# Fitting a nanobody to the helix and strands of a DUF3284 protein

The site on this Clostridium DUF3284 domain-containing protein poses a problem of mixed chemistry. A helix presents greasy side chains among glutamines and basic residues, while nearby strands offer both hydrophobic surface and polar backbone. A nanobody has to cover the former without leaving polar groups stranded. All structures and binding effects here are computed, not measured at the bench.

Target sequence: MKASASLNYKVEEVFKVFIKAAKRDFKDFDKEDPIGCKIVKKIYSGSRPMECTVEITDYEENAKYEITTTYGDVSCKSTYSFIQKSDGITLINFEEDQGTKGLFSSGTLWLQRIMAKKQFKIRFNGLIEELSNQLKTYTDNVKKSTKESEEIQDN

Starting nanobody: DVQLVESGGGLVQPGGSLRLSCAASGFTFNNYFMGWFRQAPGKEREFIGAIDWDTDDTYYAVSEKGRFTISRDNSKNTLYLQMNSLRPEDTAVYYCAAPDFDANSPFPPFPYYWGQGTLVTVSS

Numbering runs sequentially along each chain and follows no antibody scheme. Initially, the binder's F33, F47 and Y59 lie against the target helix, its D52 and D54 form salt bridges with target K118, and its CDR3 loop spans helix and strands. Each variant is built on the current lead, the best design so far, and compared with it.

## CDR3 between helix and strands

A change is made to the binder: D to E at position 100. Predicted binding stays about the same. Both acids rest on target G46 and hydrogen-bond to the S47 backbone, and the longer glutamate adds another bond to S47. That brings no clear benefit, perhaps because water competes for it, so the starting design stays.

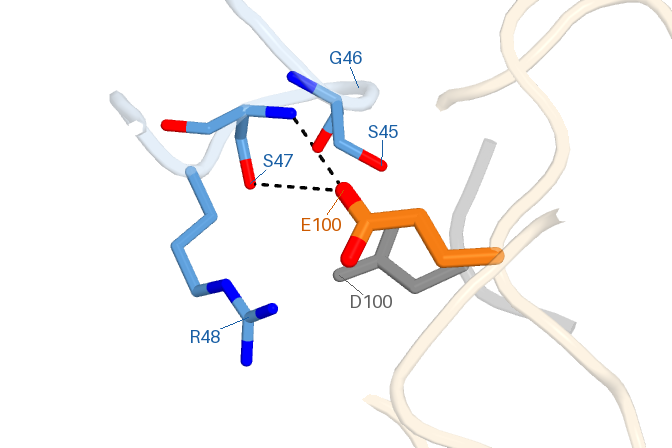
D to E at position 100 near target S45 to R48, with the old binder laid onto the new pose, the old side chain gray, the new one orange and target residues blue. In every panel, a dashed line is a polar contact in that particular model; some don't hold up in repeat predictions, and the text doesn't count them.

As far as predicted binding goes, F to K at position 110 is beneficial. The phenylalanine lay against target F104, whereas lysine lies along Q112, a polar neighbor that may suit its flexible chain and charged tip. Binder D102 also gains packing on target Y44 while losing a backbone hydrogen bond to Q119. This becomes the current lead.

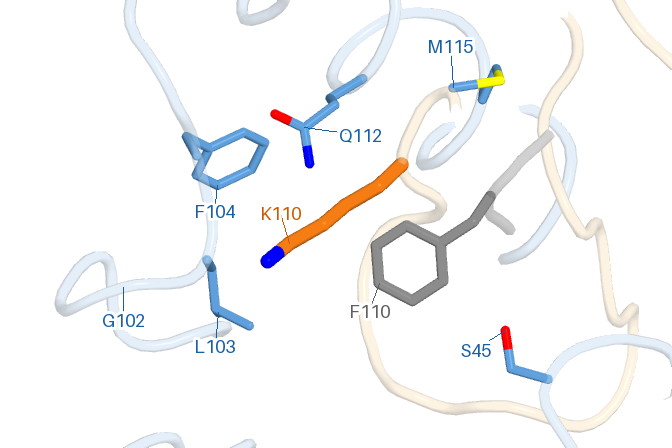
F to K at position 110, with target F104, Q112 and M115.

If P to F at position 109 is introduced, the computed verdict is severe impairment. The proline sat against target M115, A116 and Q119, with a backbone hydrogen bond to Q112. The variant cannot be placed reliably, so crowding or an altered loop shape is only a guess. Proline stays.

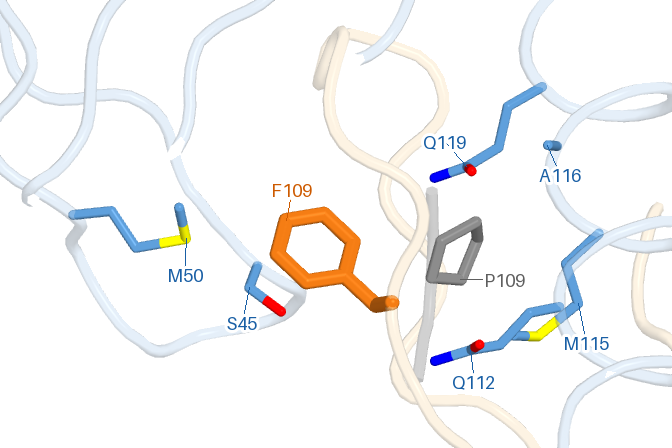
P to F at position 109, with target Q112, M115, A116 and Q119.

Changing F to T at position 107 is predicted to disfavor complex formation. The ring occupied a largely hydrophobic patch including target M50, Y71, V74, C76 and L103. No dependable pose emerges for threonine, which is probably too small and polar to cover that surface, and the change is dropped.

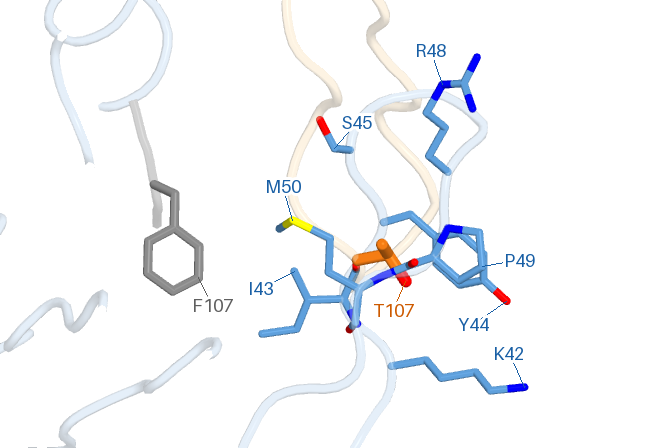
F to T at position 107, laid onto the earlier design's pose beside target K42 to M50.

When P to I at position 109 enters the current lead, modelled binding is weakened. Isoleucine still touches target M115 and Q119 but loses A116 and the backbone bond to Q112. Hydrophobicity alone seems not to reproduce the fit of proline, which is retained.

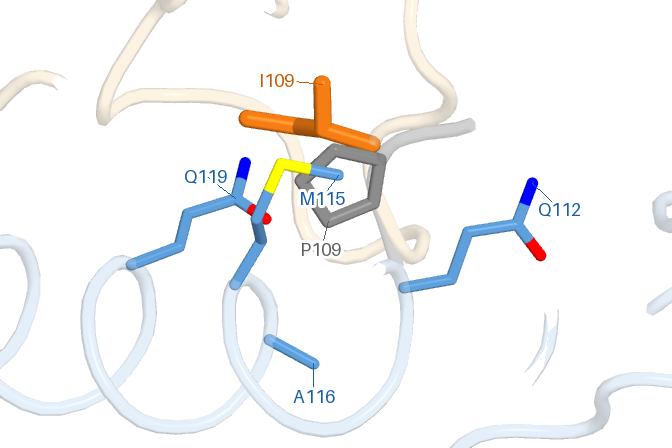
P to I at position 109, with target Q112, M115, A116 and Q119.

Three changes are made together: A to P at position 103, N to G at position 104 and P to K at position 111. The predicted outcome is an improvement. The new proline settles on target I122, which alanine only grazed, while glycine, like asparagine, scarcely reaches R123. Lysine gives up the old proline's packing on target T108 and M115 and finds no lasting partner. Redistributing rigid and flexible residues may help the loop fit, but no single change can take the credit. All three are carried forward.

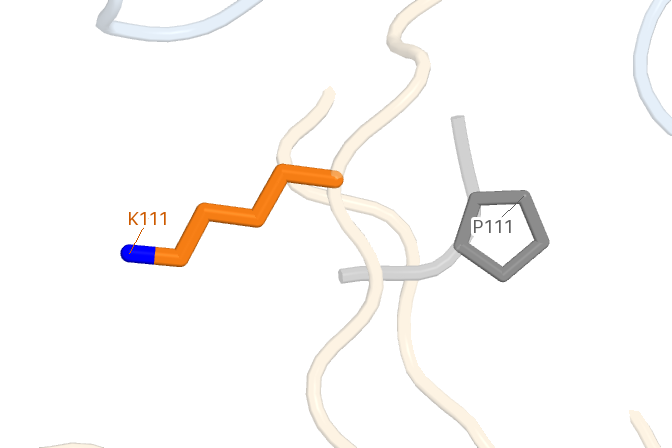
P to K at position 111, with the old binder laid onto the new pose and no target residue near enough to draw.

For binding in the model, K to F at position 110 is beneficial. Lysine by now rests only on target F104, while the restored ring also reaches S45, R48, M50 and L103. Binder D102 gains a hydrogen bond to the target G46 backbone. This reversal suggests that the preference at 110 depends on the surrounding loop. Phenylalanine joins the current lead.

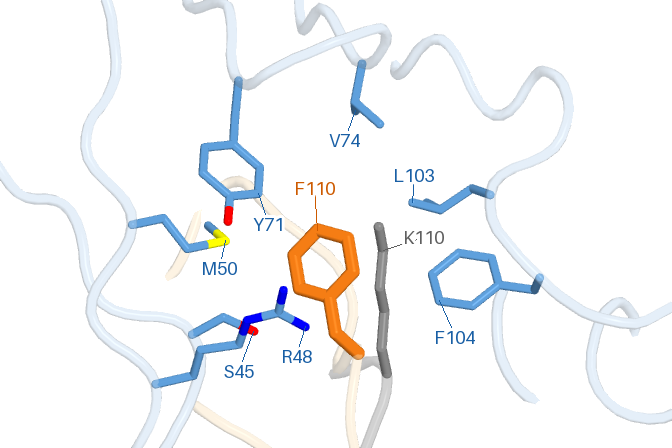
K to F at position 110, with target S45, R48, M50, L103 and F104.

## The turn at target G46 and the surfaces around it

With D to Q at position 100, D to N at position 102 and S to F at position 105, the predicted verdict is severe impairment. Binder D100 hydrogen-bonded to target S47, D102 to the G46 backbone, and the serine to the Y44 backbone. Removing charges and a hydroxyl may unravel this network, but the variant has no trustworthy pose and the effects cannot be separated. None is kept.

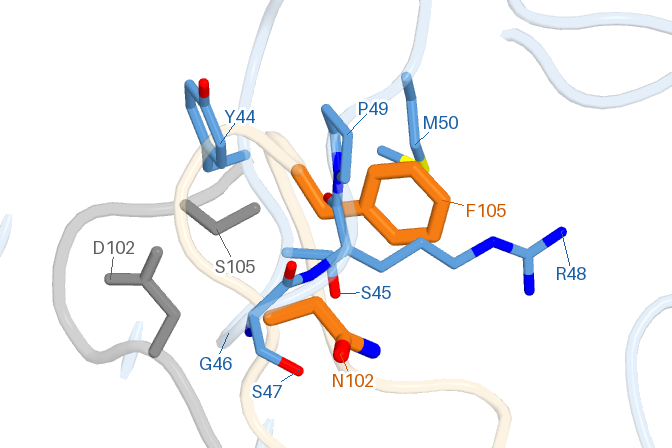
S to F at position 105 and D to N at position 102, laid onto the earlier design's pose beside target Y44 to M50.

In the current lead, P to F at position 109 is expected to strongly disfavor complex formation. The residue leaves target Q112 and M115 for M50, Y71, V74 and L103, with a backbone bond to S45. Those partners suit a ring, but binder D100 loses its hold on target G46 and S47, and the rearrangement may cost more than it returns. Proline remains.

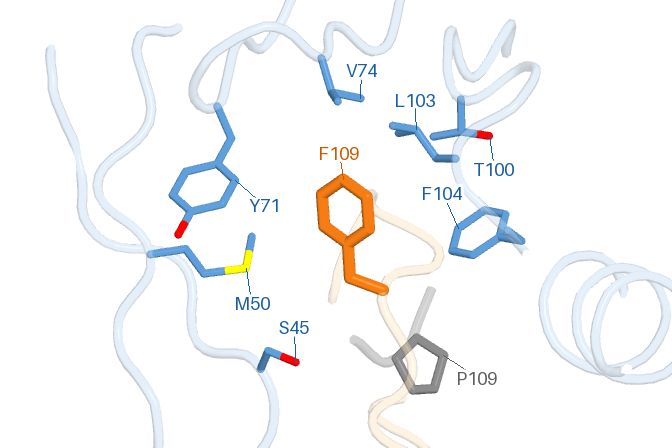
P to F at position 109, with target S45, M50, Y71, V74 and L103.

When F to W at position 33 is introduced, computed binding is greatly weakened. This CDR1 phenylalanine covered target I114, M115 and K118 on the helix. Tryptophan loses I114, and the binder's F101 also lets go of target K118, suggesting that the larger ring disturbs neighboring packing. F33 is kept.

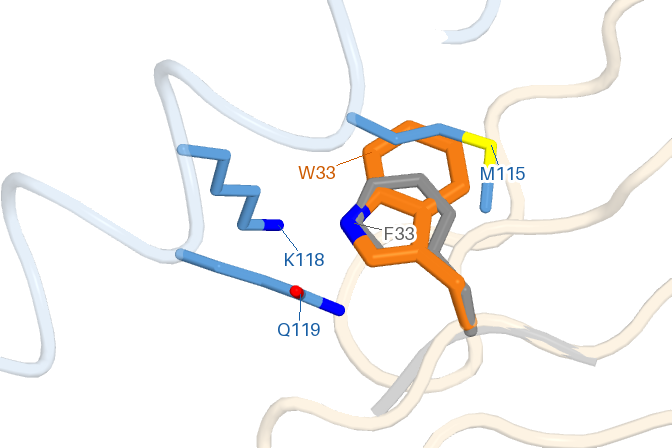
F to W at position 33 near target M115, K118 and Q119, with the old binder laid onto the new pose.

The current lead receives F to T at position 107, and the predicted outcome is a steep decline. Phenylalanine contacted target I43, M50, C52, T69 and V74, with its backbone bonded to Q119. The variant binds in a different modelled pose, where threonine hydrogen-bonds to target D25 and touches V54 and I67. The ring appears to anchor the loop, and it stays.

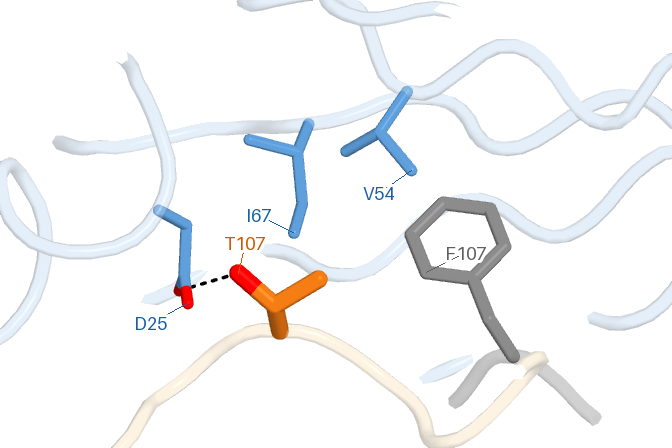
F to T at position 107 near target D25, V54 and I67, with the old binder laid onto the new pose.

As far as predicted binding goes, combining P to I at position 99, D to E at position 100 and F to Y at position 107 is highly detrimental. Binder P99 lay on target L111 and M115, the aspartate held the turn, and the phenylalanine covered the strands. Burying tyrosine's hydroxyl could be costly, but without a credible pose or a separate test that remains conjecture. The set is discarded.

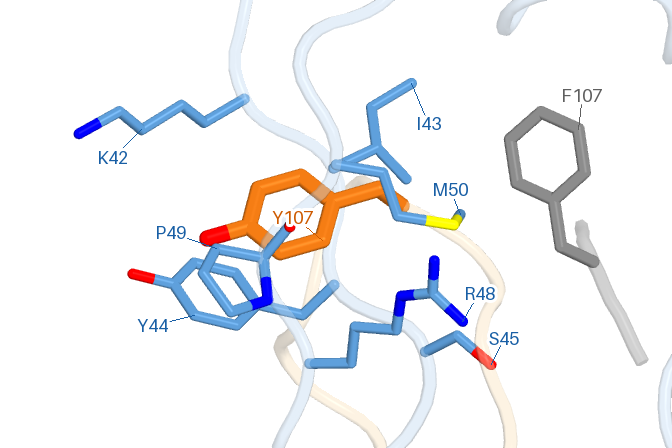
F to Y at position 107, laid onto the earlier design's pose beside target K42 to M50.

If S to Y at position 105 is introduced, the modelled verdict is severe impairment. Serine's hydrogen bond to the target Y44 backbone gives way to packing on K41, I43, C52 and Y71. The pose shifts, and binder D100 trades its bonds with target S47 for one with G46. The bulky ring seems to displace the loop, so serine is retained.

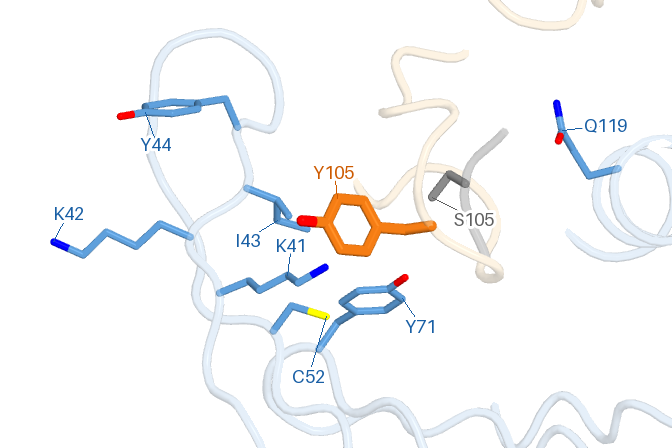
S to Y at position 105, with target K41, I43, Y44, C52 and Y71.

## The flanks of CDR3 along the helix

Changing Y to E at position 112 is predicted to strongly disfavor complex formation. Tyrosine lay across target T108, L111 and Q112 and hydrogen-bonded to the glutamine. Glutamate merely brushes target L103, F104 and S105, presumably because a carboxylate cannot replace a broad ring against the helix. Tyrosine stays.

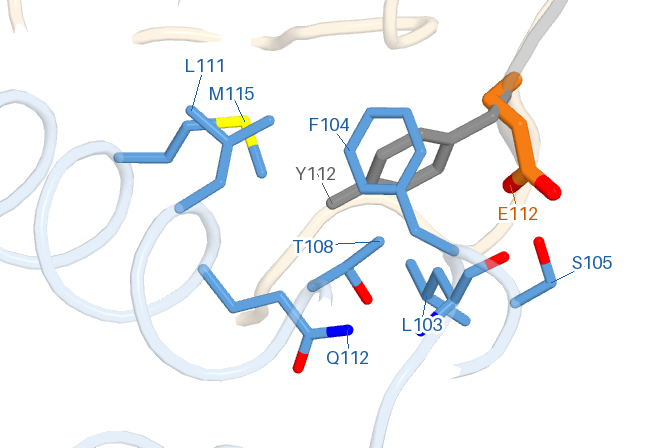
Y to E at position 112, with target L103, F104, S105, T108, L111 and Q112.

When P to I at position 99, D to E at position 100 and P to F at position 109 enter together, predicted binding is improved. Isoleucine keeps target L111 and M115, and glutamate keeps G46 but not the bonds to S47. Residue 109 moves from the helix to target I43, M50 and Y71, with a backbone bond to S45, while binder D102 gains a bond to the target Y44 backbone. F109 alone fared badly in this same lead, so one or both companions probably help the loop accommodate it. This becomes the current lead.

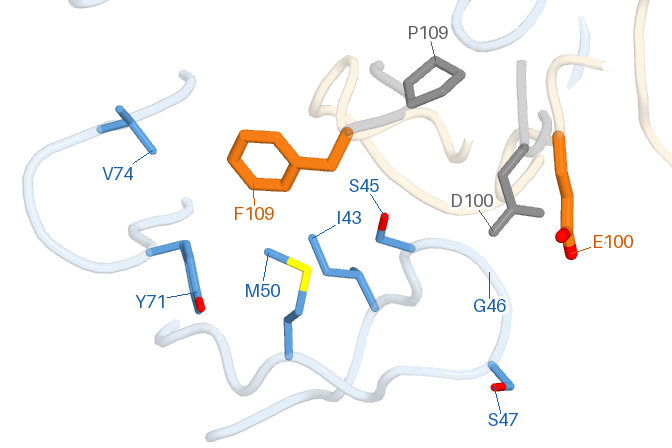
P to F at position 109 and D to E at position 100, with target I43, S45, G46, M50 and Y71.

A change is made at the base of CDR3: I to Y at position 99. The computed outcome is a large decline. Tyrosine keeps target M115 but exchanges L111 for F104. The pose shifts and binder F33 and F101 lose helix contacts, as though the ring were too big for its place. Isoleucine is kept.

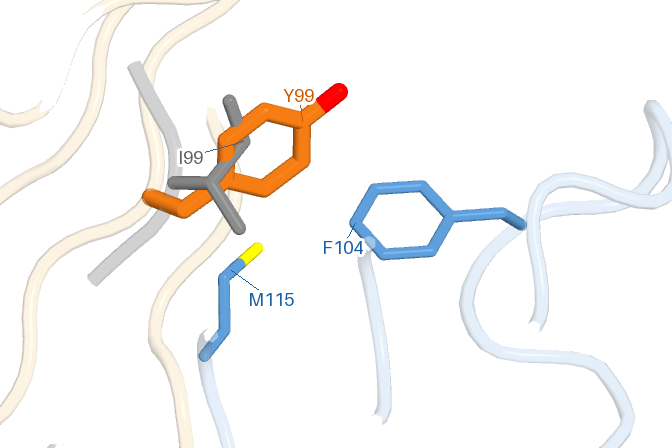
I to Y at position 99 near target F104 and M115, with the old binder laid onto the new pose.

For predicted binding, F to S at position 110 is detrimental. In this lead the ring lies on target Q112, M115 and Q119, of which serine retains only M115. It gains a backbone bond to target S45, but binder F109 loses its own, so the lost packing apparently goes unpaid. The change is not adopted.

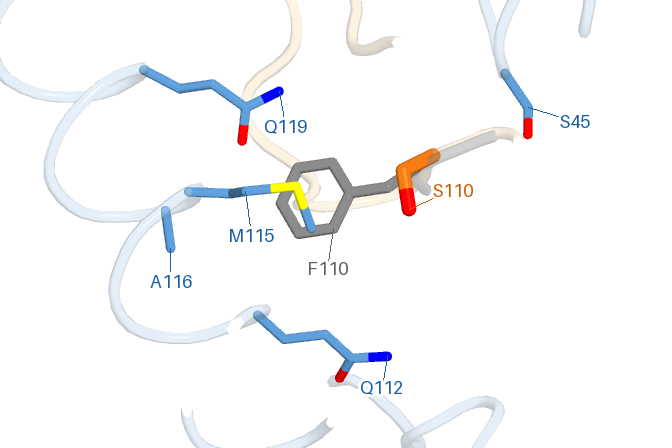
F to S at position 110, with target S45, Q112, M115 and Q119.

## The interface as a whole

The best design carries I99, E100, P103, G104, F109 and K111. It is predicted to bind far better than the start, with a confidently modelled interface.

Final nanobody: DVQLVESGGGLVQPGGSLRLSCAASGFTFNNYFMGWFRQAPGKEREFIGAIDWDTDDTYYAVSEKGRFTISRDNSKNTLYLQMNSLRPEDTAVYYCAAIEFDPGSPFPFFKYYWGQGTLVTVSS

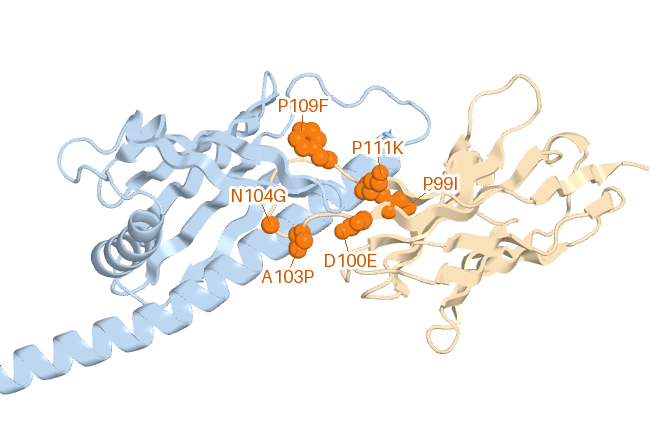
The whole final complex, with the target pale blue, the binder pale orange and side chains that differ from the start as orange spheres.

The predictions favor a binder that grips helix and strands together. On the strands, they favor phenylalanine at binder position 107. On the helix, they favor closely fitting hydrophobic residues around target M115, here the binder's F33, I99, F101 and F110, along with tyrosine over glutamate at 112. Binder D52 and D54, never varied, pair with target K118, while an acid at 100, D102 and a small residue at 105 serve the stretch from target I43 to G46.

They argue against larger rings at binder position 33, tyrosine at 99 or 105, and small polar replacements at 107 or 110. Positions 109 and 110 depend on the rest of the loop, and phenylalanine at 109 is favored only in the company of I99 and E100.